# Editing a minibinder against a Crinkler effector domain protein

The target is the Crinkler effector protein N-terminal domain-containing protein from Jimgerdemannia flammicorona.

Target sequence: MNAINLNCLTFGDPVDRIFPVKVARTETVGELRKLIKKEKDPLFNNIPADELLLWLVSLPANDTALKNLSLENKLNPVDEIGEIVGDTSLNKKHVHIIVQLPKYYVPPSAMTPSTLSPSSIEGICV

Starting binder: SFEALLGASLPELDRLYRRFLDEFGEMNARVWKLEKAGQMTPEVEREWLAEVARAAIRYRRFEILFAIARARQ

Backbone model:
């Protein structure tokens, strides 16, 4: 089995919106973008796949870690998943991929009661 | 209106929900194009934020309507 499950989360979403995406190690980040769009259908339907920015992270799946999130390791669309994750087994209790949408593509699901706090709304207003 | 939809079927709710998401997504795409073109204004951004807030309310109403419709099956 050369497929792996990646725990994905849209930037700005709370932990209960983590969604798994199964992808082969031989697939590219570009294919992962397409799989993410499919998994989130119809929420990302109007976003071209090349407008999704993916960031490699290793975060515990909790609200405190998300508040301190710093996006540092941007993934290149041509890189293979196996190259990115390497031989290290992934922590199944972590978020692995942060999906960043273009500035004005905030999905309505990011507007849950827990995400409508003043700080969350300020982040959308950038 | 929310009350008008309390009796709506799951297929009708799904159609309306997808239309809502398409309309909201098209608005977001237009605003992003203005930003990329350097044509954003504070007024357009304020209007966009208001629409985001309204969309959040509409999204929550759809969640409730789907829950009600599923309970009737």

All structures here, and every verdict on whether an edit helps, harms or preserves binding, are computed rather than measured.

## The contact with target Lys103

The first design carries p.Glu35Gln in binder helix 2, where Glu35 forms a salt bridge with target Lys103 and rests against Tyr104. The edit is predicted to weaken binding, and the binder cannot be placed reliably. Glutamine keeps the shape but removes the charge, so the lost salt bridge is the likely cause. The starting binder remains the current lead.

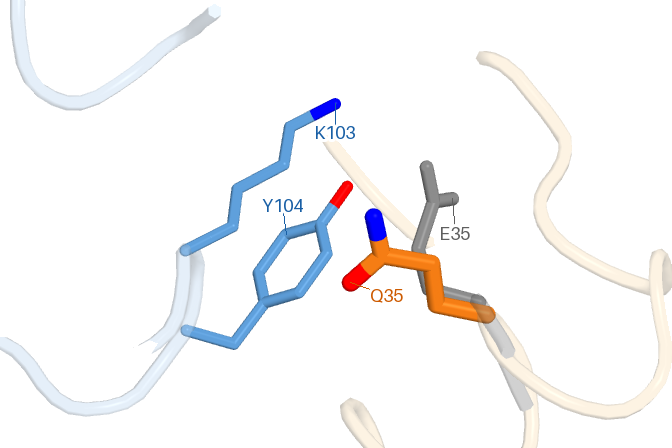
Binder p.Glu35Gln beside target Lys103 and Tyr104, with the old side chain gray, the new one orange and target residues blue. Here and below, any dashes link polar atoms that lie close in one sampled model; a bond that most other predictions lack is treated as absent in the text.

## Along binder helices 2 and 3

The next design combines p.Asp22Pro, p.Ala56Gln and p.Glu63Gln. Binder Asp22 grazes target Asn45 and Asn46, while in helix 3 Ala56 meets target Met111 and Glu63 pairs with target Arg17. It comes out behind in the prediction, with no dependable placement. Proline may disrupt helix 2, since it cannot donate a backbone hydrogen bond, but the edits' effects cannot be separated.

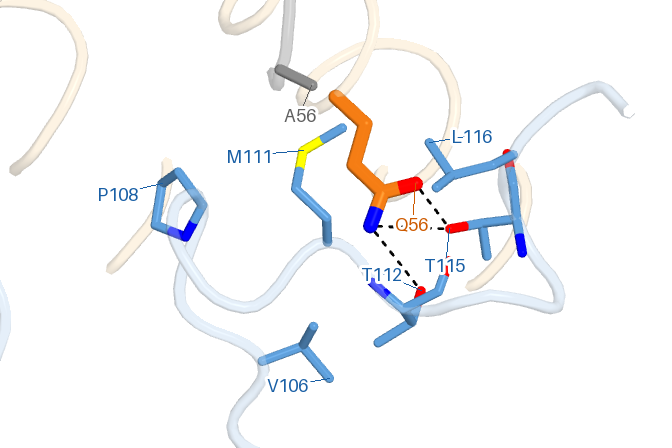
Binder p.Ala56Gln among target Val106, Pro108, Met111 and Leu116.

Now p.Phe24Leu, p.Glu35Asp and p.Trp48Tyr are made together. Binder Phe24 touches target Pro108, Glu35 pairs with target Lys103, and Trp48 lies against target Tyr104 and Val106. The combination is computed to be unfavorable, and its binding mode is uncertain. Each replacement is chemically similar but smaller, so some may fall short of their partners.

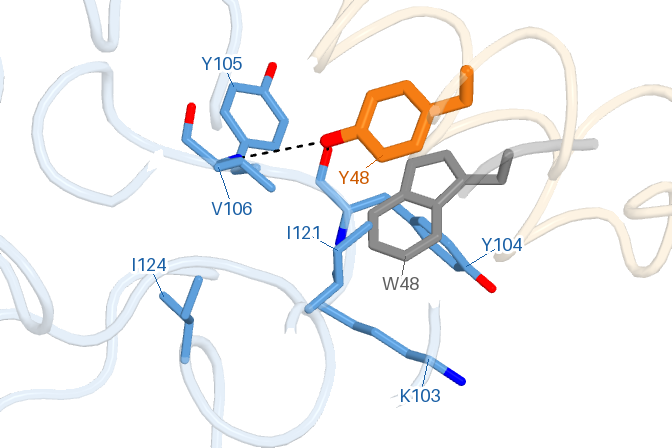
Binder p.Trp48Tyr near target Lys103, Tyr104, Tyr105 and Val106.

Another design joins p.Lys36Tyr, p.Ala55Trp and p.Arg60Gln. Binder Lys36 forms a salt bridge with target Glu51, Ala55 skims target Pro108, and Arg60 sits near the like charge of target Arg17. The set is predicted to be deleterious, and no clear pose emerges. Losing the salt bridge or adding a bulky tryptophan may outweigh any relief from repulsion.

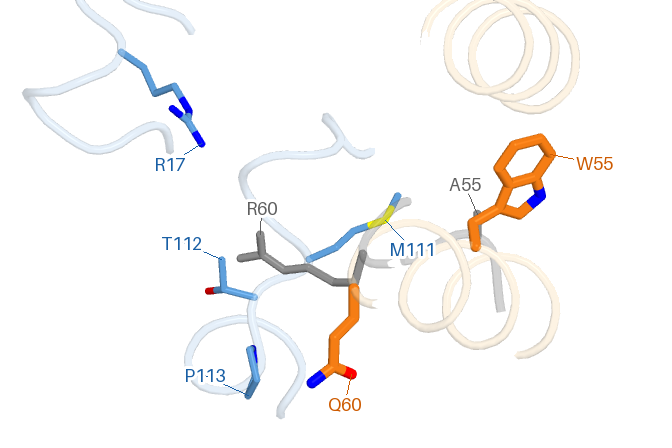
Binder p.Arg60Gln and p.Ala55Trp with target Arg17, Met111, Thr112 and Pro113.

## Target Tyr104 and the stretch beyond it

The edit p.Val31Ala trims a helix 2 side chain that touches target Tyr104. It is predicted to strengthen binding, and this design becomes the current lead. Binder Ala31 still meets the tyrosine, and binder Phe24, Glu45 and Tyr59 gain packing with target Val106, Tyr104 and Met111, respectively. Binder Phe20 and Phe24 leave target Pro108, and binder Val52 leaves target Met111. The smaller side chain may let the helices settle better around the tyrosine ring.

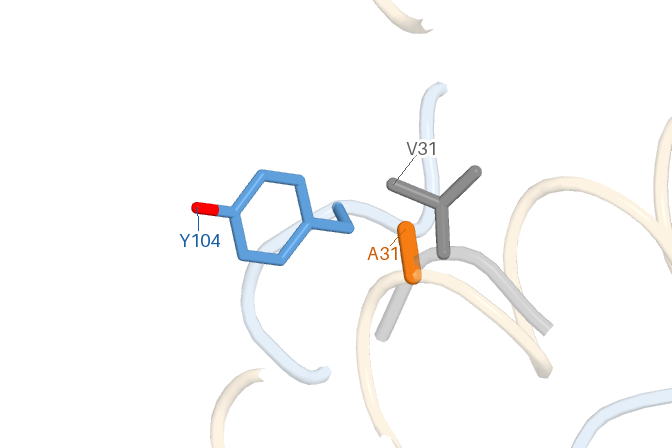
Binder p.Val31Ala beside target Tyr104.

Onto this background go p.Ala29Gln, p.Ala53Asn and p.Arg60Phe. Binder Ala29 touches target Tyr105, Ala53 has no consistent partner, and Arg60 brushes target Thr112. The design comes out behind in the prediction. Binder Gln29 keeps the tyrosine contact, Asn53 stays unengaged and Phe60 reaches target Pro113, but binder Phe24 and Tyr59 lose target Met111. That loss may outweigh new contacts with the target's prolines.

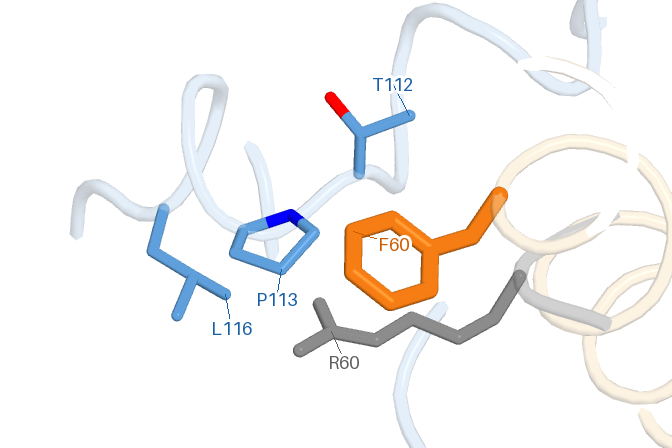
Binder p.Arg60Phe with target Thr112, Pro113 and Leu116.

Next come p.Arg18Asp, p.Ala31Ser and p.Glu45Lys. Binder Arg18 pairs with target Asp41 and touches Pro42. Binder Ala31 and Glu45 both contact target Tyr104, the glutamate with a hydrogen bond. This design is computed to be strongly unfavorable. The binder adopts a different pose, with Asp18 disengaged, Ser31 against target Pro107, and Lys45 at target Ala110 and the Met111 backbone. The two charge reversals plausibly undo polar contacts that position the binder, though no edit is isolated.

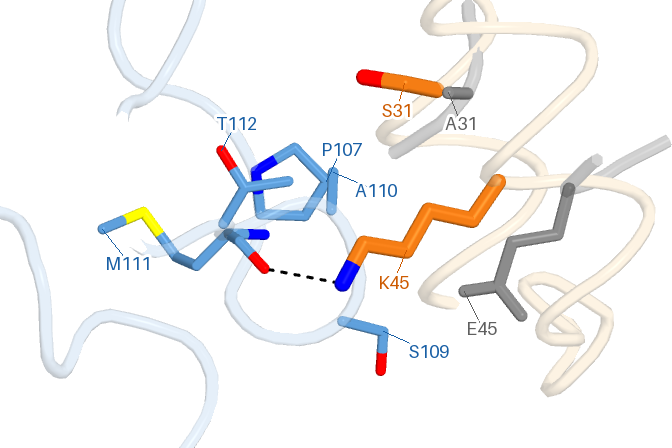
Binder p.Glu45Lys and p.Ala31Ser with target Pro107, Ala110 and Met111.

The edit p.Asn28Gln lengthens a helix 2 amide lying against target Tyr104 and Tyr105. It comes out ahead in the prediction and joins Ala31 in the current lead. Binder Gln28 keeps both tyrosines and hydrogen-bonds to the backbone of target Val106, while binder Trp48 gains a hydrogen bond to the backbone of target Tyr104. Some packing is lost elsewhere, but the extra methylene probably gives the amide the reach it needs.

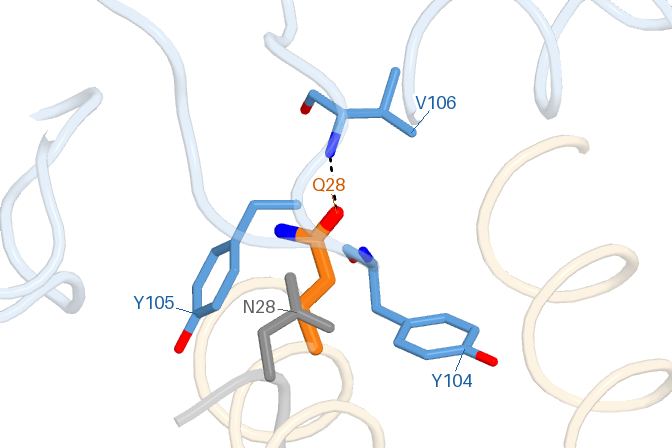
Binder p.Asn28Gln with target Tyr104, Tyr105 and Val106.

In helix 3, p.Ala53Glu replaces an alanine that now lightly brushes target Leu116. It is predicted to weaken binding greatly, leaving no trustworthy pose. A larger, charged side chain may be costly beside a leucine, although so faint a contact does not readily explain so large an effect.

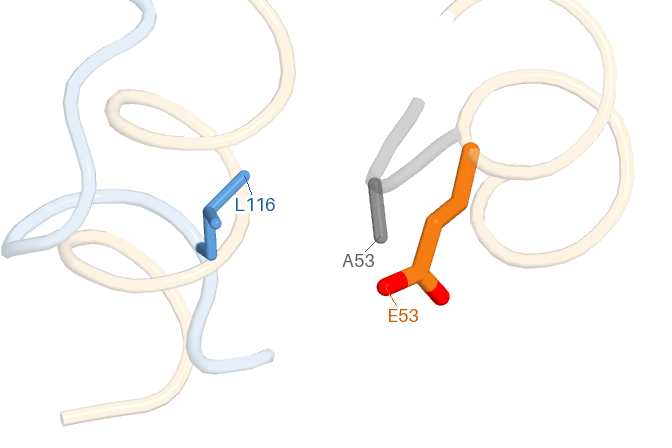
Binder p.Ala53Glu near target Leu116.

With p.Glu35Val, the binder glutamate that contacts target Lys103 and Tyr104 changes again. The design falls far behind in the prediction and cannot be placed with confidence. Valine is short, uncharged and less suited to helices. Since glutamine is also unfavorable here, the missing charge is the simplest shared explanation.

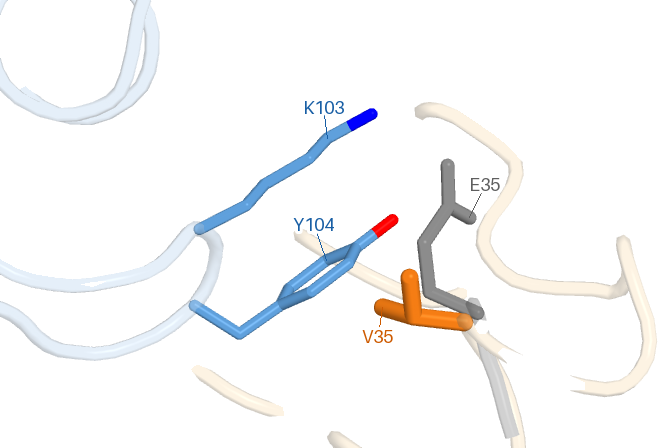
Binder p.Glu35Val beside target Lys103 and Tyr104.

The edit p.Gln28Phe replaces the binder amide that touches target Tyr104 and Tyr105 and bonds to the Val106 backbone. It is predicted to be severely deleterious, with the binding mode unresolved. Phenylalanine cannot make that hydrogen bond, and its ring may crowd the tyrosines.

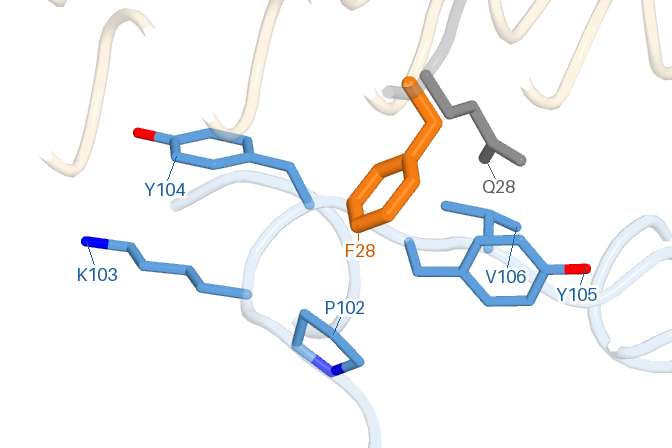
Binder p.Gln28Phe with target residues Pro102 through Val106.

Three helix 3 edits follow: p.Ala53Gly, p.Tyr59Ser and p.Arg60Met. Binder Ala53 grazes target Leu116, Tyr59 covers target Pro108 and Ser109, and Arg60 rests on target Pro113. The set is computed to be favorable, and all three enter the current lead. Binder Ser59 touches target Met111 and hydrogen-bonds to its backbone, Gly53 has no lasting partner, and Met60 only skims target Pro113. Binder Phe24 also regains target Val106. The new hydrogen bond is a plausible contributor, but the credit belongs to the set.

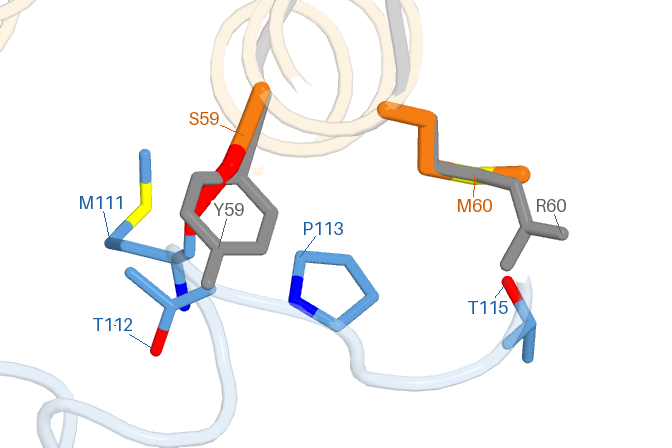
Binder p.Tyr59Ser and p.Arg60Met with target Met111, Thr112, Pro113 and Thr115.

Back in helix 2, p.Ala31Lys changes the alanine beside target Tyr104. It is predicted to weaken binding sharply, and no reliable pose results. Given that alanine also does better than valine, limited room is a likely reason, and positive charge near target Lys103 could add to the cost.

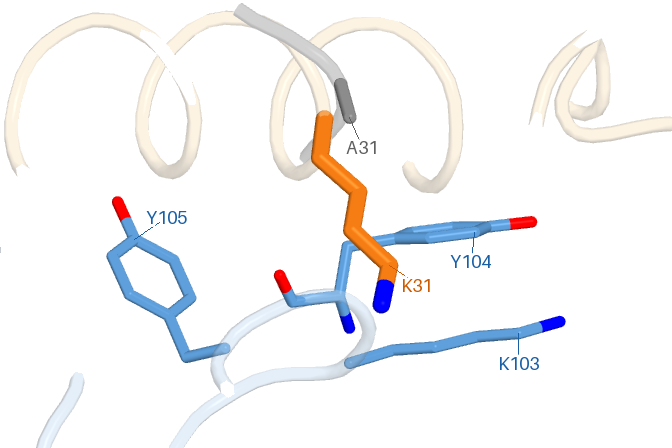
Binder p.Ala31Lys with target Lys103, Tyr104 and Tyr105.

## The patch around target Pro42

The next design carries p.Asp22Ser, p.Phe24Ile and p.Ala67Tyr. In the current lead, binder Asp22 hydrogen-bonds with target Asn45 and Asn46, Phe24 lies against target Val106 and Met111, and Ala67 just reaches target Ile121. The design is computed to be unfavorable. The pose shifts: binder Ser22 only brushes target Pro42 and Asn46, Ile24 meets target Leu43 and Met111, and Tyr67 finds no stable partner. The lost hydrogen bonds may matter more than the contacts gained elsewhere, though any of the edits could contribute.

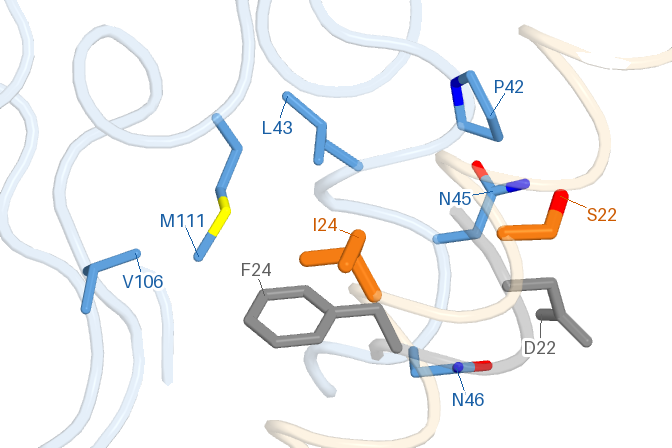
Binder p.Phe24Ile and p.Asp22Ser with target Pro42, Leu43, Asn45, Asn46, Val106 and Met111.

The edit p.Arg18Met replaces the binder arginine that pairs with target Asp41 and leans on Pro42. It is predicted to be neutral, so the current lead stands. Binder Met18 keeps the proline contact without the salt bridge, suggesting that this charge pair adds little, perhaps because water competes for it.

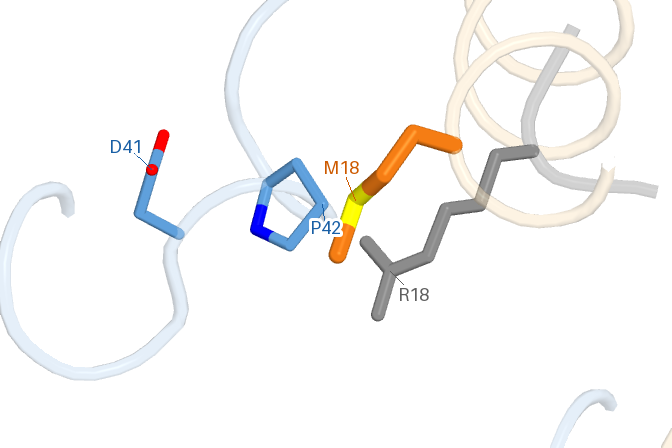
Binder p.Arg18Met beside target Asp41 and Pro42.

One helical turn along, p.Leu21Ala shortens a side chain touching target Pro42 and Leu43. It comes out about level in the prediction and is not kept. Binder Ala21 holds only target Pro42, which binder Tyr17 now also reaches, possibly compensating for the lost bulk.

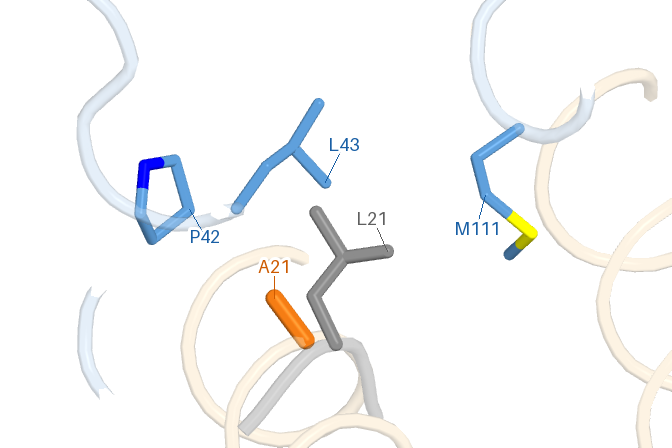
Binder p.Leu21Ala with target Pro42, Leu43 and Met111.

## The interface as a whole

The best design overall carries p.Asn28Gln, p.Val31Ala, p.Ala53Gly, p.Tyr59Ser and p.Arg60Met. It comes out far ahead of the start in the prediction, with a confidently modelled interface.

Final binder: SFEALLGASLPELDRLYRRFLDEFGEMQARAWKLEKAGQMTPEVEREWLAEVGRAAIRSMRFEILFAIARARQ

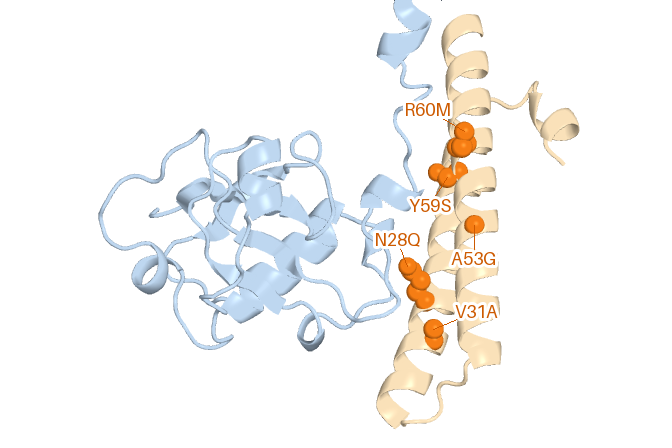
The final complex, with the target pale blue, the binder pale orange and side chains that differ from the start as orange spheres.

The predictions favor a binder that fits closely around target Tyr104 and hydrogen-bonds to the nearby loop backbone. On binder helix 2, that means glutamine at 28 to reach target Val106, a small alanine at 31, and glutamate at 35 to pair with target Lys103. Binder Trp32, Lys36, Glu45 and Trp48 complete this site, and binder Asp22 and Phe24 extend it with hydrogen bonds and nonpolar packing, although none of these is tested alone.

On helix 3, the predictions favor Gly53, Ser59 and Met60 as a group, with the serine bonding to the backbone of target Met111. Binder positions 18 and 21 look more tolerant, accepting methionine and alanine, respectively, while still touching target Pro42.

The predictions argue against phenylalanine at binder position 28, lysine at 31, loss of the charge at 35 and glutamate at 53. Proline within helix 2 and charge reversals at 18 and 45 also look risky, on the weaker evidence of combined edits.